A binder for this site on acylpyruvase from Ignavibacteria faced a mixed chemical surface. Acidic side chains, which are costly to take out of water unless they find polar partners, lay beside aromatic and aliphatic groups on a short helix and its neighboring loops. A nanobody (VHH) of 123 residues was edited against this surface. All structures and outcomes were computed, with a predicted interface score deciding each comparison and no binding measured.

Target sequence: MNAEVPGNTAVGKGEPIIFLKPPTAILREGKPIRYPSLTKSLHHELELVALLGGGPPGAPADVRVLGYGIGLDMTLRDVQERMKAKGLPWAVAKGFDGSAPVSDFVPAESIPDPVHLEMRLSVNGRLRQHGSTGDMIFTVDEIISYLSGIFTLRPGDLIFTGTPSGVGPVVPGDEIVGEISGIGRVSFRVE

Starting nanobody: QVQLQESGGGLVQAGGSLRLSCTASGRTSIINSMGWFRQAPGKDREFVAAINRFIGTTDNAGSVKGRFTISRDNAKNTVYLQMNSLKPEDTAVYYCAAYMGPLTQDTQDKAYWGQGTQVTVSS

Predicted structure:
């Protein structure tokens, strides 16, 4: 299960907005993001990603964060806006093949304070997104606990935790580089 | 780790009212729901009421519906149990519980627990 929290910024706290990306959305480094032919507006969204593992032995918890990584919530913005206008589900805009590029993960123990990480995204060497996980409306713990009231979370699940300001379009030929302090960097080419 | 501190128990006449409070501390961000169980002498611990801390939906055991109301104050990490029209069979130790998912009779083994507060309803 790959859950995402769009709009997880410092603006007014309500319920998280959740959507799911299927396993076929996952894209690992070394493979390009394919520009879908049905869109004219493919957007990047840099996100901290939590990899879930099983809960600690003897603790009252079903899951825990096993590791952190860097992910992109690739979005067909024109499709999403049409679906929003009609009150329709966003699955096509958010769940297409390769819509969740993701880095390797670092152990959670190496990130003792995941709410104070700097996030940067560049396209062709030019900065587009710059922010902090400290600006998140919902912390990773809060997202996990919210989802646990709705879904059975399992080891191996990925939680995309929201994106800072500066989301915007990419085109074929672009190179996207995401960086999150303490985790590293990830790079994807759009084709 | 989550810690829970109950307050508000005591002795009350049948037909009376009492309000219990429970404040959570520690890693409270991992909690989806909080609620109350009770245990009368010689009986198993039973579910009383729970509230989802995000959306505010509540669940009450049938034996207390219409008499007990659970509510929350998320700014204080506190839930309340307003107990009205109390009956002698409501006499029990009342325990606060917190859980990362839905809190029910079946999930109680996965919950964090308070130390309990005695409620005694005299006839």
């Amino acid at each position: 299960m790959n859950a995402e929290v769009p709009g997880n910024t410092a603006v007014g706290k309500g319920e998280p907005i959740i959507f799911l990306k299927p396993p076929t959305a996952i894209l690992r480094e070394g493979k390009p993001i394919r520009y879908p032919s049905l869109t004219k507006s493919l957007h990047h969204e840099l996100e901290l990603v939590a990899l879930l593992g099983g809960g600690p032995p003897g603790a009252p918890a079903d899951v825990r964060v096993l590791g952190y990584g860097i992910g992109l919530d690739m979005t067909l913005r024109d499709v999403q806006e049409r679906m929003k206008a009609k009150g329709l589900p966003w699955a096509v805009a958010k769940g297409f093949d390769g819509s969740a590029p993701v880095s390797d993960f670092v152990p959670a123990e190496s990130i003792p304070d995941p709410v104070h990480l700097e996030m940067r995204l560049s396209v062709n060497g030019r900065l587009r997104q710059h922010g902090s996980t400290g600006d998140m409306i919902f912390t990773v713990d809060e997202i996990i606990s919210y989802l646990s009231g709705i879904f059975t979370l399992r080891p191996g699940d990925l939680i995309f935790t929201g994106t800072p300001s500066g989301v915007g379009p990419v085109v074929p030929g672009d190179e996207i580089v995401g960086e999150i302090s303490g985790i590293g960097r990830v790079s994807f080419r759009v084709e | 780790q989550v810690q829970l501190q109950e307050s508000g128990g005591g002795l009350v006449q049948a037909g009376g009212s009492l309000r219990l409070s429970c404040t959570a501390s520690g890693r409270t961000s991992i909690i989806n729901s909080m609620g109350w169980f009770r245990q009368a002498p010689g009986k198993d611990r039973e579910f009383v009421a729970a509230i989802n801390r995000f959306i505010g939906t509540t669940d009450n055991a049938g034996s207390v519906k219409g008499r007990f109301t659970i509510s929350r104050d998320n700014a204080k990490n506190t839930v309340y149990l307003q107990m009205n029209s109390l009956k002698p069979e409501d006499t029990a130790v009342y325990y606060c519980a917190a859980y990362m998912g839905p809190l029910t009779q079946d999930t109680q083994d996965k919950a964090y627990w308070g130390q309990g507060t005695q409620v005694t309803v005299s006839s």

Residues were numbered sequentially along each chain, without an antibody numbering scheme. In the starting model, the binder's CDR1 and CDR2 loops met the target helix around Asp141 to Tyr146, while CDR3 reached the target's Asp62 and Gly149. Each mutant was made from, and compared with, the best design at that point, called the baseline.

The edit Gly101 to Ser, in CDR3, was strongly disfavored by the calculation. The glycine had only grazed the target's Ser148 and Gly149, and the mutant could not be placed reliably on the target. The loop may have needed the small size or backbone freedom of glycine.

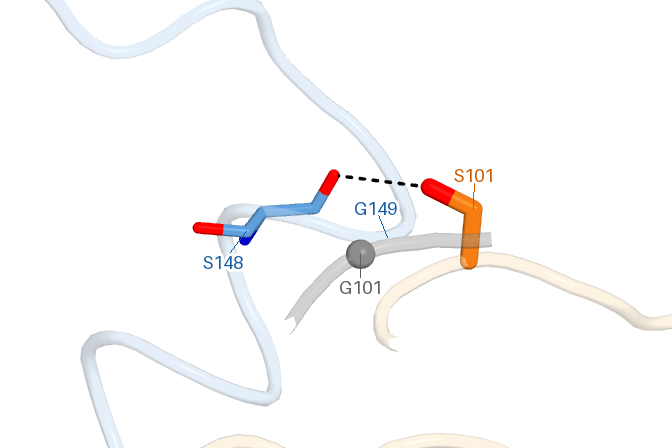
Gly101 to Ser near target Ser148 and Gly149, with the old side chain in gray, the new one in orange and target residues in blue. Here and below, any dashes link polar atoms that lie close in one sampled model; some don't hold up in repeat predictions, and the text doesn't count them.

Asn32 to Lys, in CDR1, was far inferior by the score. The asparagine had rested against the target's Ser145 and hydrogen-bonded to its backbone, whereas the lysine mutant yielded no dependable complex. A long, charged side chain probably fitted poorly so close to the helix.

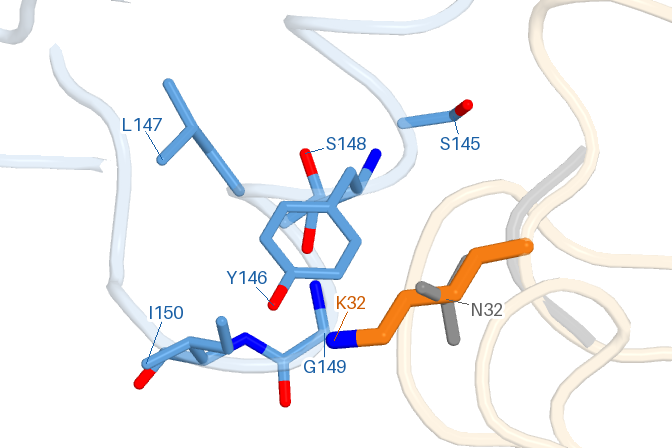
Asn32 to Lys, laid onto the earlier design's pose, beside target residues Ser145 to Ile150.

With Phe54 to Trp and Ile55 to Leu, both in CDR2, the modelled interface improved. Phe54 had lain against the target's Glu142, Ser145 and Tyr146. The larger tryptophan kept Glu142 and Tyr146, reached Pro16 and Phe138, and hydrogen-bonded to Ser145. Leu55 made less contact with target Glu15 than the isoleucine had, and binder Asn32 no longer rested against Ser145. The contacts pointed to the tryptophan, although this mutant did not separate the edits. Both entered the baseline.

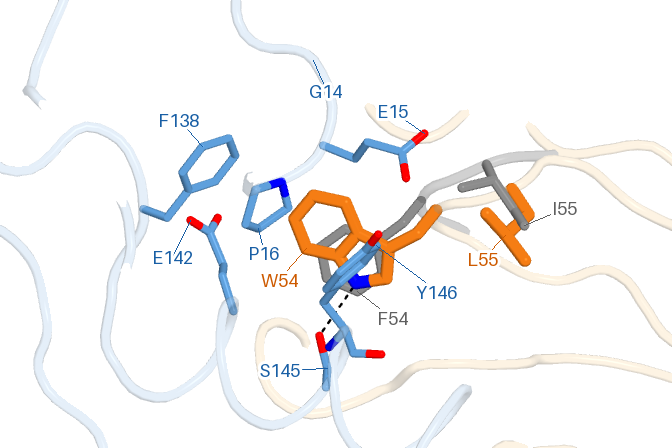
Phe54 to Trp and Ile55 to Leu, with target Glu15, Pro16, Phe138, Glu142, Ser145 and Tyr146.

Met100 to Phe, in CDR3, was expected to reduce affinity. Methionine had contacted the target's Ala61 and Asp62, but phenylalanine retained only Ala61. A rigid ring presumably followed this loop less well than a flexible chain, and Met100 stayed.

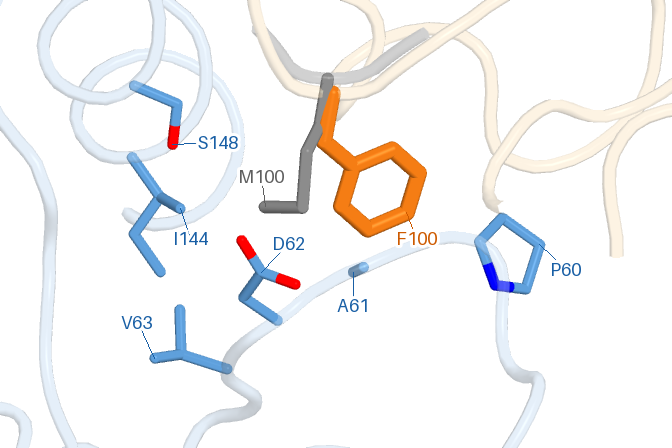
Met100 to Phe, with target Pro60 to Val63, Ile144 and Ser148.

The modelled interface deteriorated sharply when Trp54 to Phe, Tyr99 to Ala and Met100 to Arg were combined. These edits replaced the broad tryptophan surface, the tyrosine that hydrogen-bonded to target Asp62, and the methionine beside Ala61 and Asp62. No reliable binding arrangement emerged, and the loss could not be assigned to any one edit.

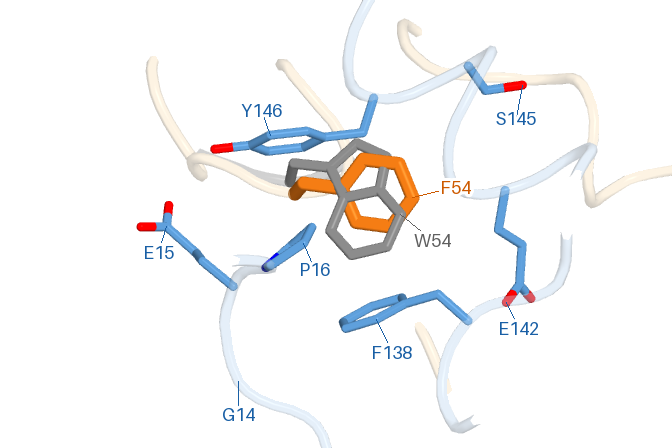
Trp54 to Phe, with target Pro16, Phe138, Glu142, Ser145 and Tyr146.

Ser29 to Arg, in CDR1, was superior by the score. Serine had hydrogen-bonded to the target's Asp141, while arginine lay along Glu142 and formed a salt bridge with it. The backbone hydrogen bond to target Ser145 persisted, and binder Asn32 settled against that residue again. A long, positive side chain appeared to suit this acidic stretch, and Arg29 was carried forward.

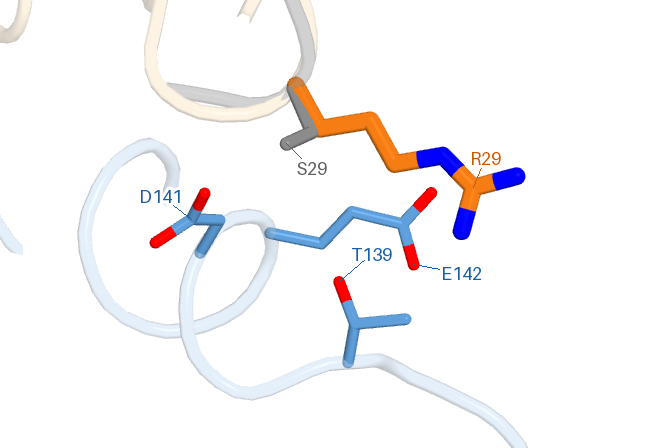
Ser29 to Arg, with target Thr139, Asp141 and Glu142.

A mutant carrying Arg27 to Leu, Tyr99 to Phe and Tyr112 to Phe was heavily disfavored by the calculation. In the baseline, Arg27 had formed a salt bridge with target Asp141, Tyr99 had hydrogen-bonded to Asp62, and Tyr112 had leaned on Pro60. The mutant's position on the target was uncertain. Removing polar partners from both aspartates was a plausible cause, but no edit was isolated.

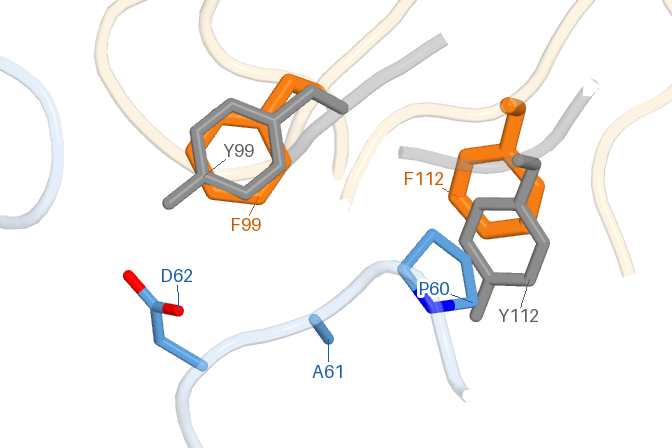
Tyr99 to Phe and Tyr112 to Phe, with target Pro60, Ala61 and Asp62.

Together, Arg29 to Lys, Gly101 to Pro and Pro102 to Arg were predicted to reduce affinity greatly. Lys29 stayed against target Glu142 without the salt bridge. Pro101 pressed on Ser148, and Arg102 found no stable partner where proline had met Gly149. Binder Tyr99 gained contact with Pro60, and the Met100 backbone hydrogen-bonded to Pro60 and Ser148. However, binder Asn32 lost its hydrogen bond to Ser145, and binder Arg53 lost a salt bridge with Glu142. A reshaped CDR3 may have disturbed the other loops.

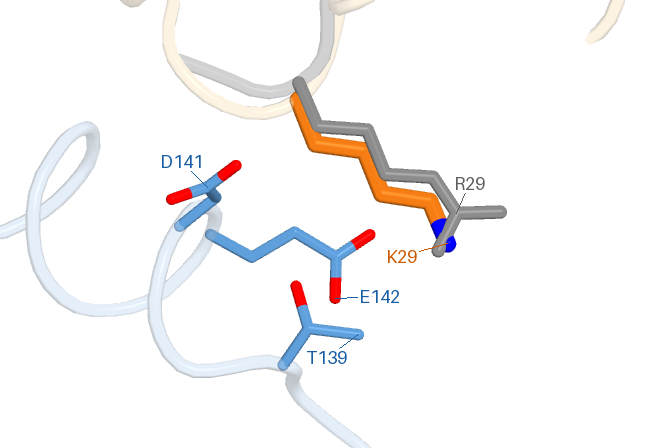
Arg29 to Lys, with target Thr139, Asp141 and Glu142.

Trp54 to Phe, made alone, was far inferior by the score. Tryptophan had spanned the target's Glu15, Pro16, Phe138, Glu142 and Tyr146 and hydrogen-bonded to Ser145, and without it no trustworthy complex was predicted. This supported a role for the larger ring and its NH donor. The contacts did not explain the severity, since the starting design had been placed on the target with Phe54.

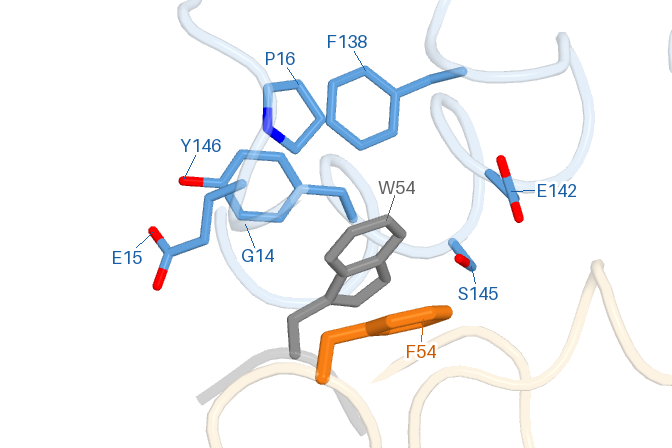
Trp54 to Phe, laid onto the earlier design's pose, with target Glu15, Pro16, Phe138, Glu142, Ser145 and Tyr146.

Arg29 to Lys on its own left the modelled interface about as good as before. Lysine lost the salt bridge but still lay along target Glu142 and kept the backbone hydrogen bond to Ser145. Length and positive charge thus seemed to matter more than that particular bridge, and the earlier loss with Lys29 probably involved the accompanying CDR3 edits. Arg29 was retained.

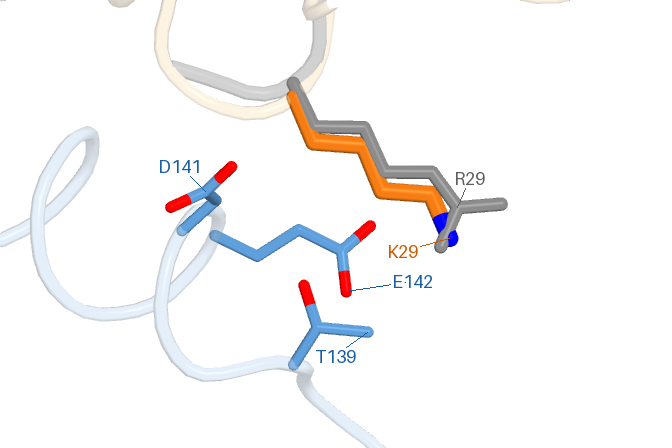
Arg29 to Lys as a single edit, with target Thr139, Asp141 and Glu142.

The calculation strongly disfavored the combination of Arg29 to Thr, Ile30 to Pro and Lys110 to Trp. Arg29 and Lys110 had formed salt bridges with target Glu142 and Asp62, respectively, and Ile30 had sat against Asp141 and Ile144. The mutant had no well-defined placement. Lost positive charge or a proline-distorted CDR1 could each have contributed.

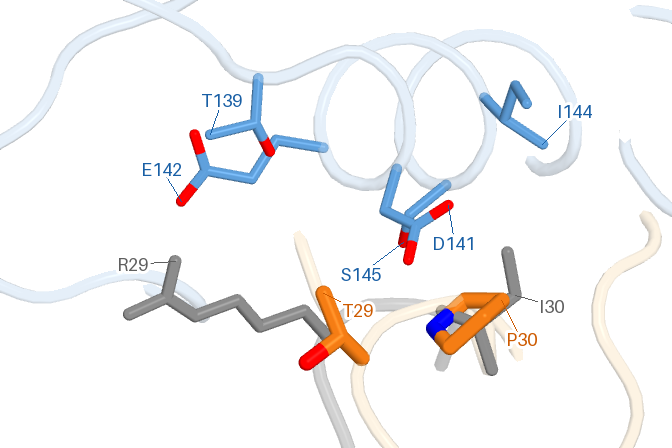
Arg29 to Thr and Ile30 to Pro, with target Thr139, Asp141, Glu142, Ile144 and Ser145.

Leu55 to Tyr was essentially neutral by the score. Leucine had only brushed the target's Glu15, whereas tyrosine lay against Tyr146 and hydrogen-bonded to both residues. The added contacts brought no clear gain, perhaps because the new hydrogen bonds merely replaced ones made with water. The baseline kept Leu55.

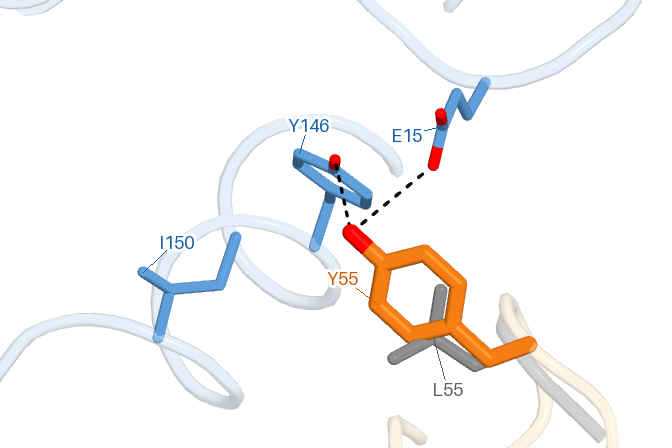
Leu55 to Tyr, with target Glu15, Tyr146 and Ile150.

Tyr99 to Arg, in CDR3, was expected to enhance affinity. A salt bridge with target Asp62 replaced the tyrosine's hydrogen bond, and binder Lys110 gave up its own bridge to that aspartate. Binder Met100 also reached target Ile144. Arginine may have paired better with the carboxylate while letting its neighbor settle onto nonpolar surface, and it joined the baseline.

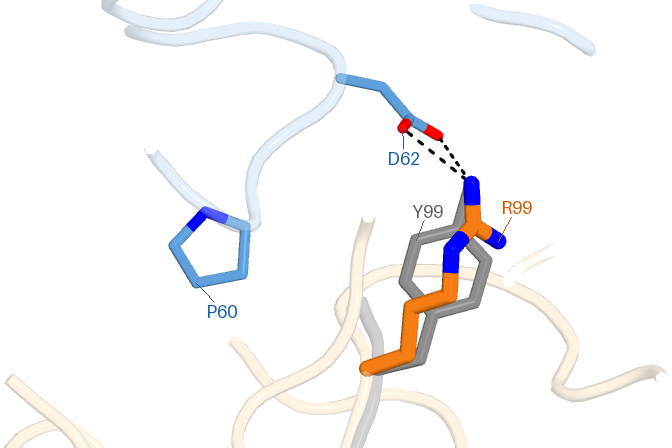
Tyr99 to Arg, with target Pro60 and Asp62.

With Trp54 to Tyr, the modelled interface deteriorated. Tyrosine contacted the target's Ser145 and Tyr146 and hydrogen-bonded to Ser145 and the Glu142 backbone, but it no longer reached Pro16 or Phe138. Extra hydrogen bonding apparently did not make up for the lost nonpolar coverage, and Trp54 remained.

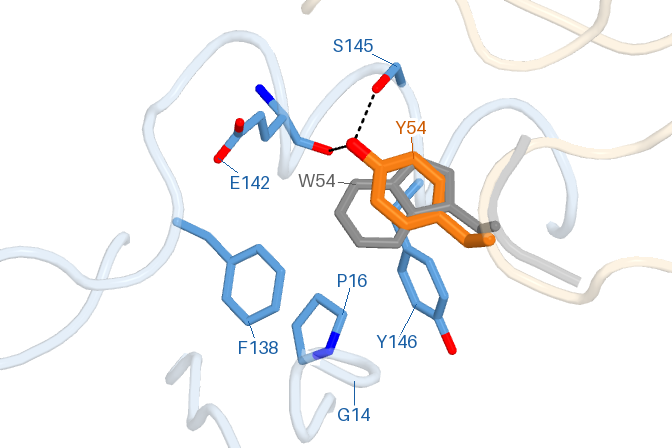
Trp54 to Tyr, with target Pro16, Phe138, Glu142, Ser145 and Tyr146.

Asn32 to Gly, Leu55 to Phe and Thr107 to Asn, made together, were favored by the calculation. Gly32 gave up the hydrogen bond to target Ser145 and kept only marginal contact. Phe55 lay against Tyr146 and Ile150, where leucine had merely grazed Glu15. Position 107, in CDR3, had no persistent target contact before or after, and binder Arg29 gained contact with Thr139. The new nonpolar contacts were a possible explanation, but the edits were not tested separately, and an aromatic tyrosine at position 55 had been neutral. All three were carried forward.

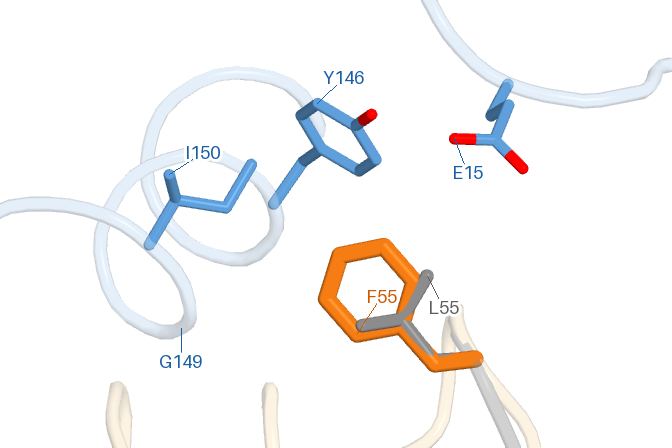
Leu55 to Phe, with target Glu15, Tyr146, Gly149 and Ile150.

Arg29 to Ser, Trp54 to Phe and Phe55 to Leu gave a mutant that was markedly inferior by the score. Ser29 returned to target Asp141, leaving Thr139 and Glu142. Phe54 lost Glu15, Pro16, Phe138 and the hydrogen bond to Ser145, while Leu55 only skimmed Glu15 and Tyr146. Binder Ile30 also lost Ile144, although Pro102 regained Gly149. The result agreed with the single edits at positions 29 and 54, without revealing the share of position 55.

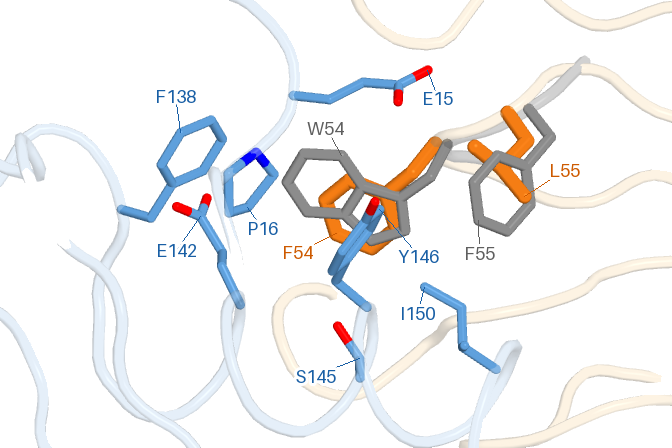
Trp54 to Phe and Phe55 to Leu, with target Glu15, Pro16, Phe138, Glu142, Ser145, Tyr146 and Ile150.

The best design overall was therefore the baseline carrying Arg29, Gly32, Trp54, Phe55, Arg99 and Asn107. It was far superior to the starting nanobody by the score, and its interface was predicted with confidence.

Final nanobody: QVQLQESGGGLVQAGGSLRLSCTASGRTRIIGSMGWFRQAPGKDREFVAAINRWFGTTDNAGSVKGRFTISRDNAKNTVYLQMNSLKPEDTAVYYCAARMGPLTQDNQDKAYWGQGTQVTVSS

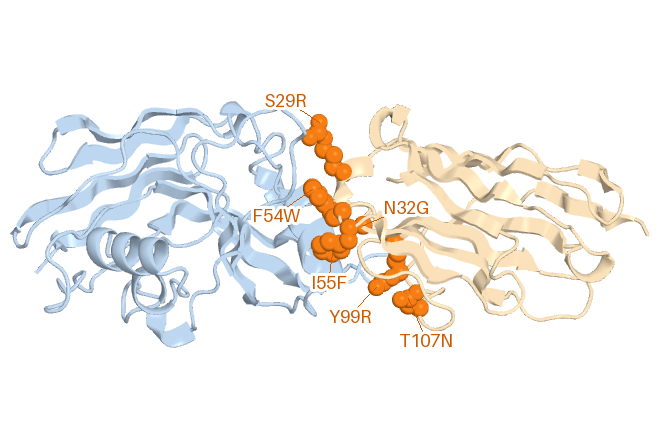
The whole final complex, with the target in pale blue, the binder in pale orange and the side chains that differ from the start as orange spheres.

Taken together, the predictions favored a binder that set positive side chains against the target's acids and covered the nonpolar surface between and beside them. The clearest preference was for tryptophan at binder position 54, where it spanned target Pro16, Phe138 and Tyr146 and hydrogen-bonded to Ser145. Arginine was favored at position 99, opposite Asp62, and either arginine or lysine suited position 29, along Glu142. Flexible Met100 fitted the surface from Ala61 to Val63 and Ile144. Binder Arg27 and Arg53 paired with Asp141 and Glu142, while Ile30, Phe55 and Tyr112 covered Ile144, Ile150 and Pro60, respectively, although their individual contributions were not established.

The predictions argued against a smaller aromatic ring at binder position 54, phenylalanine at 100, lysine at 32 and replacement of Gly101, even by serine. They also disfavored combinations that stripped polar partners from the target's acids. Additional hydrogen bonds alone did not ensure a better predicted interface, particularly when nonpolar coverage was given up for them.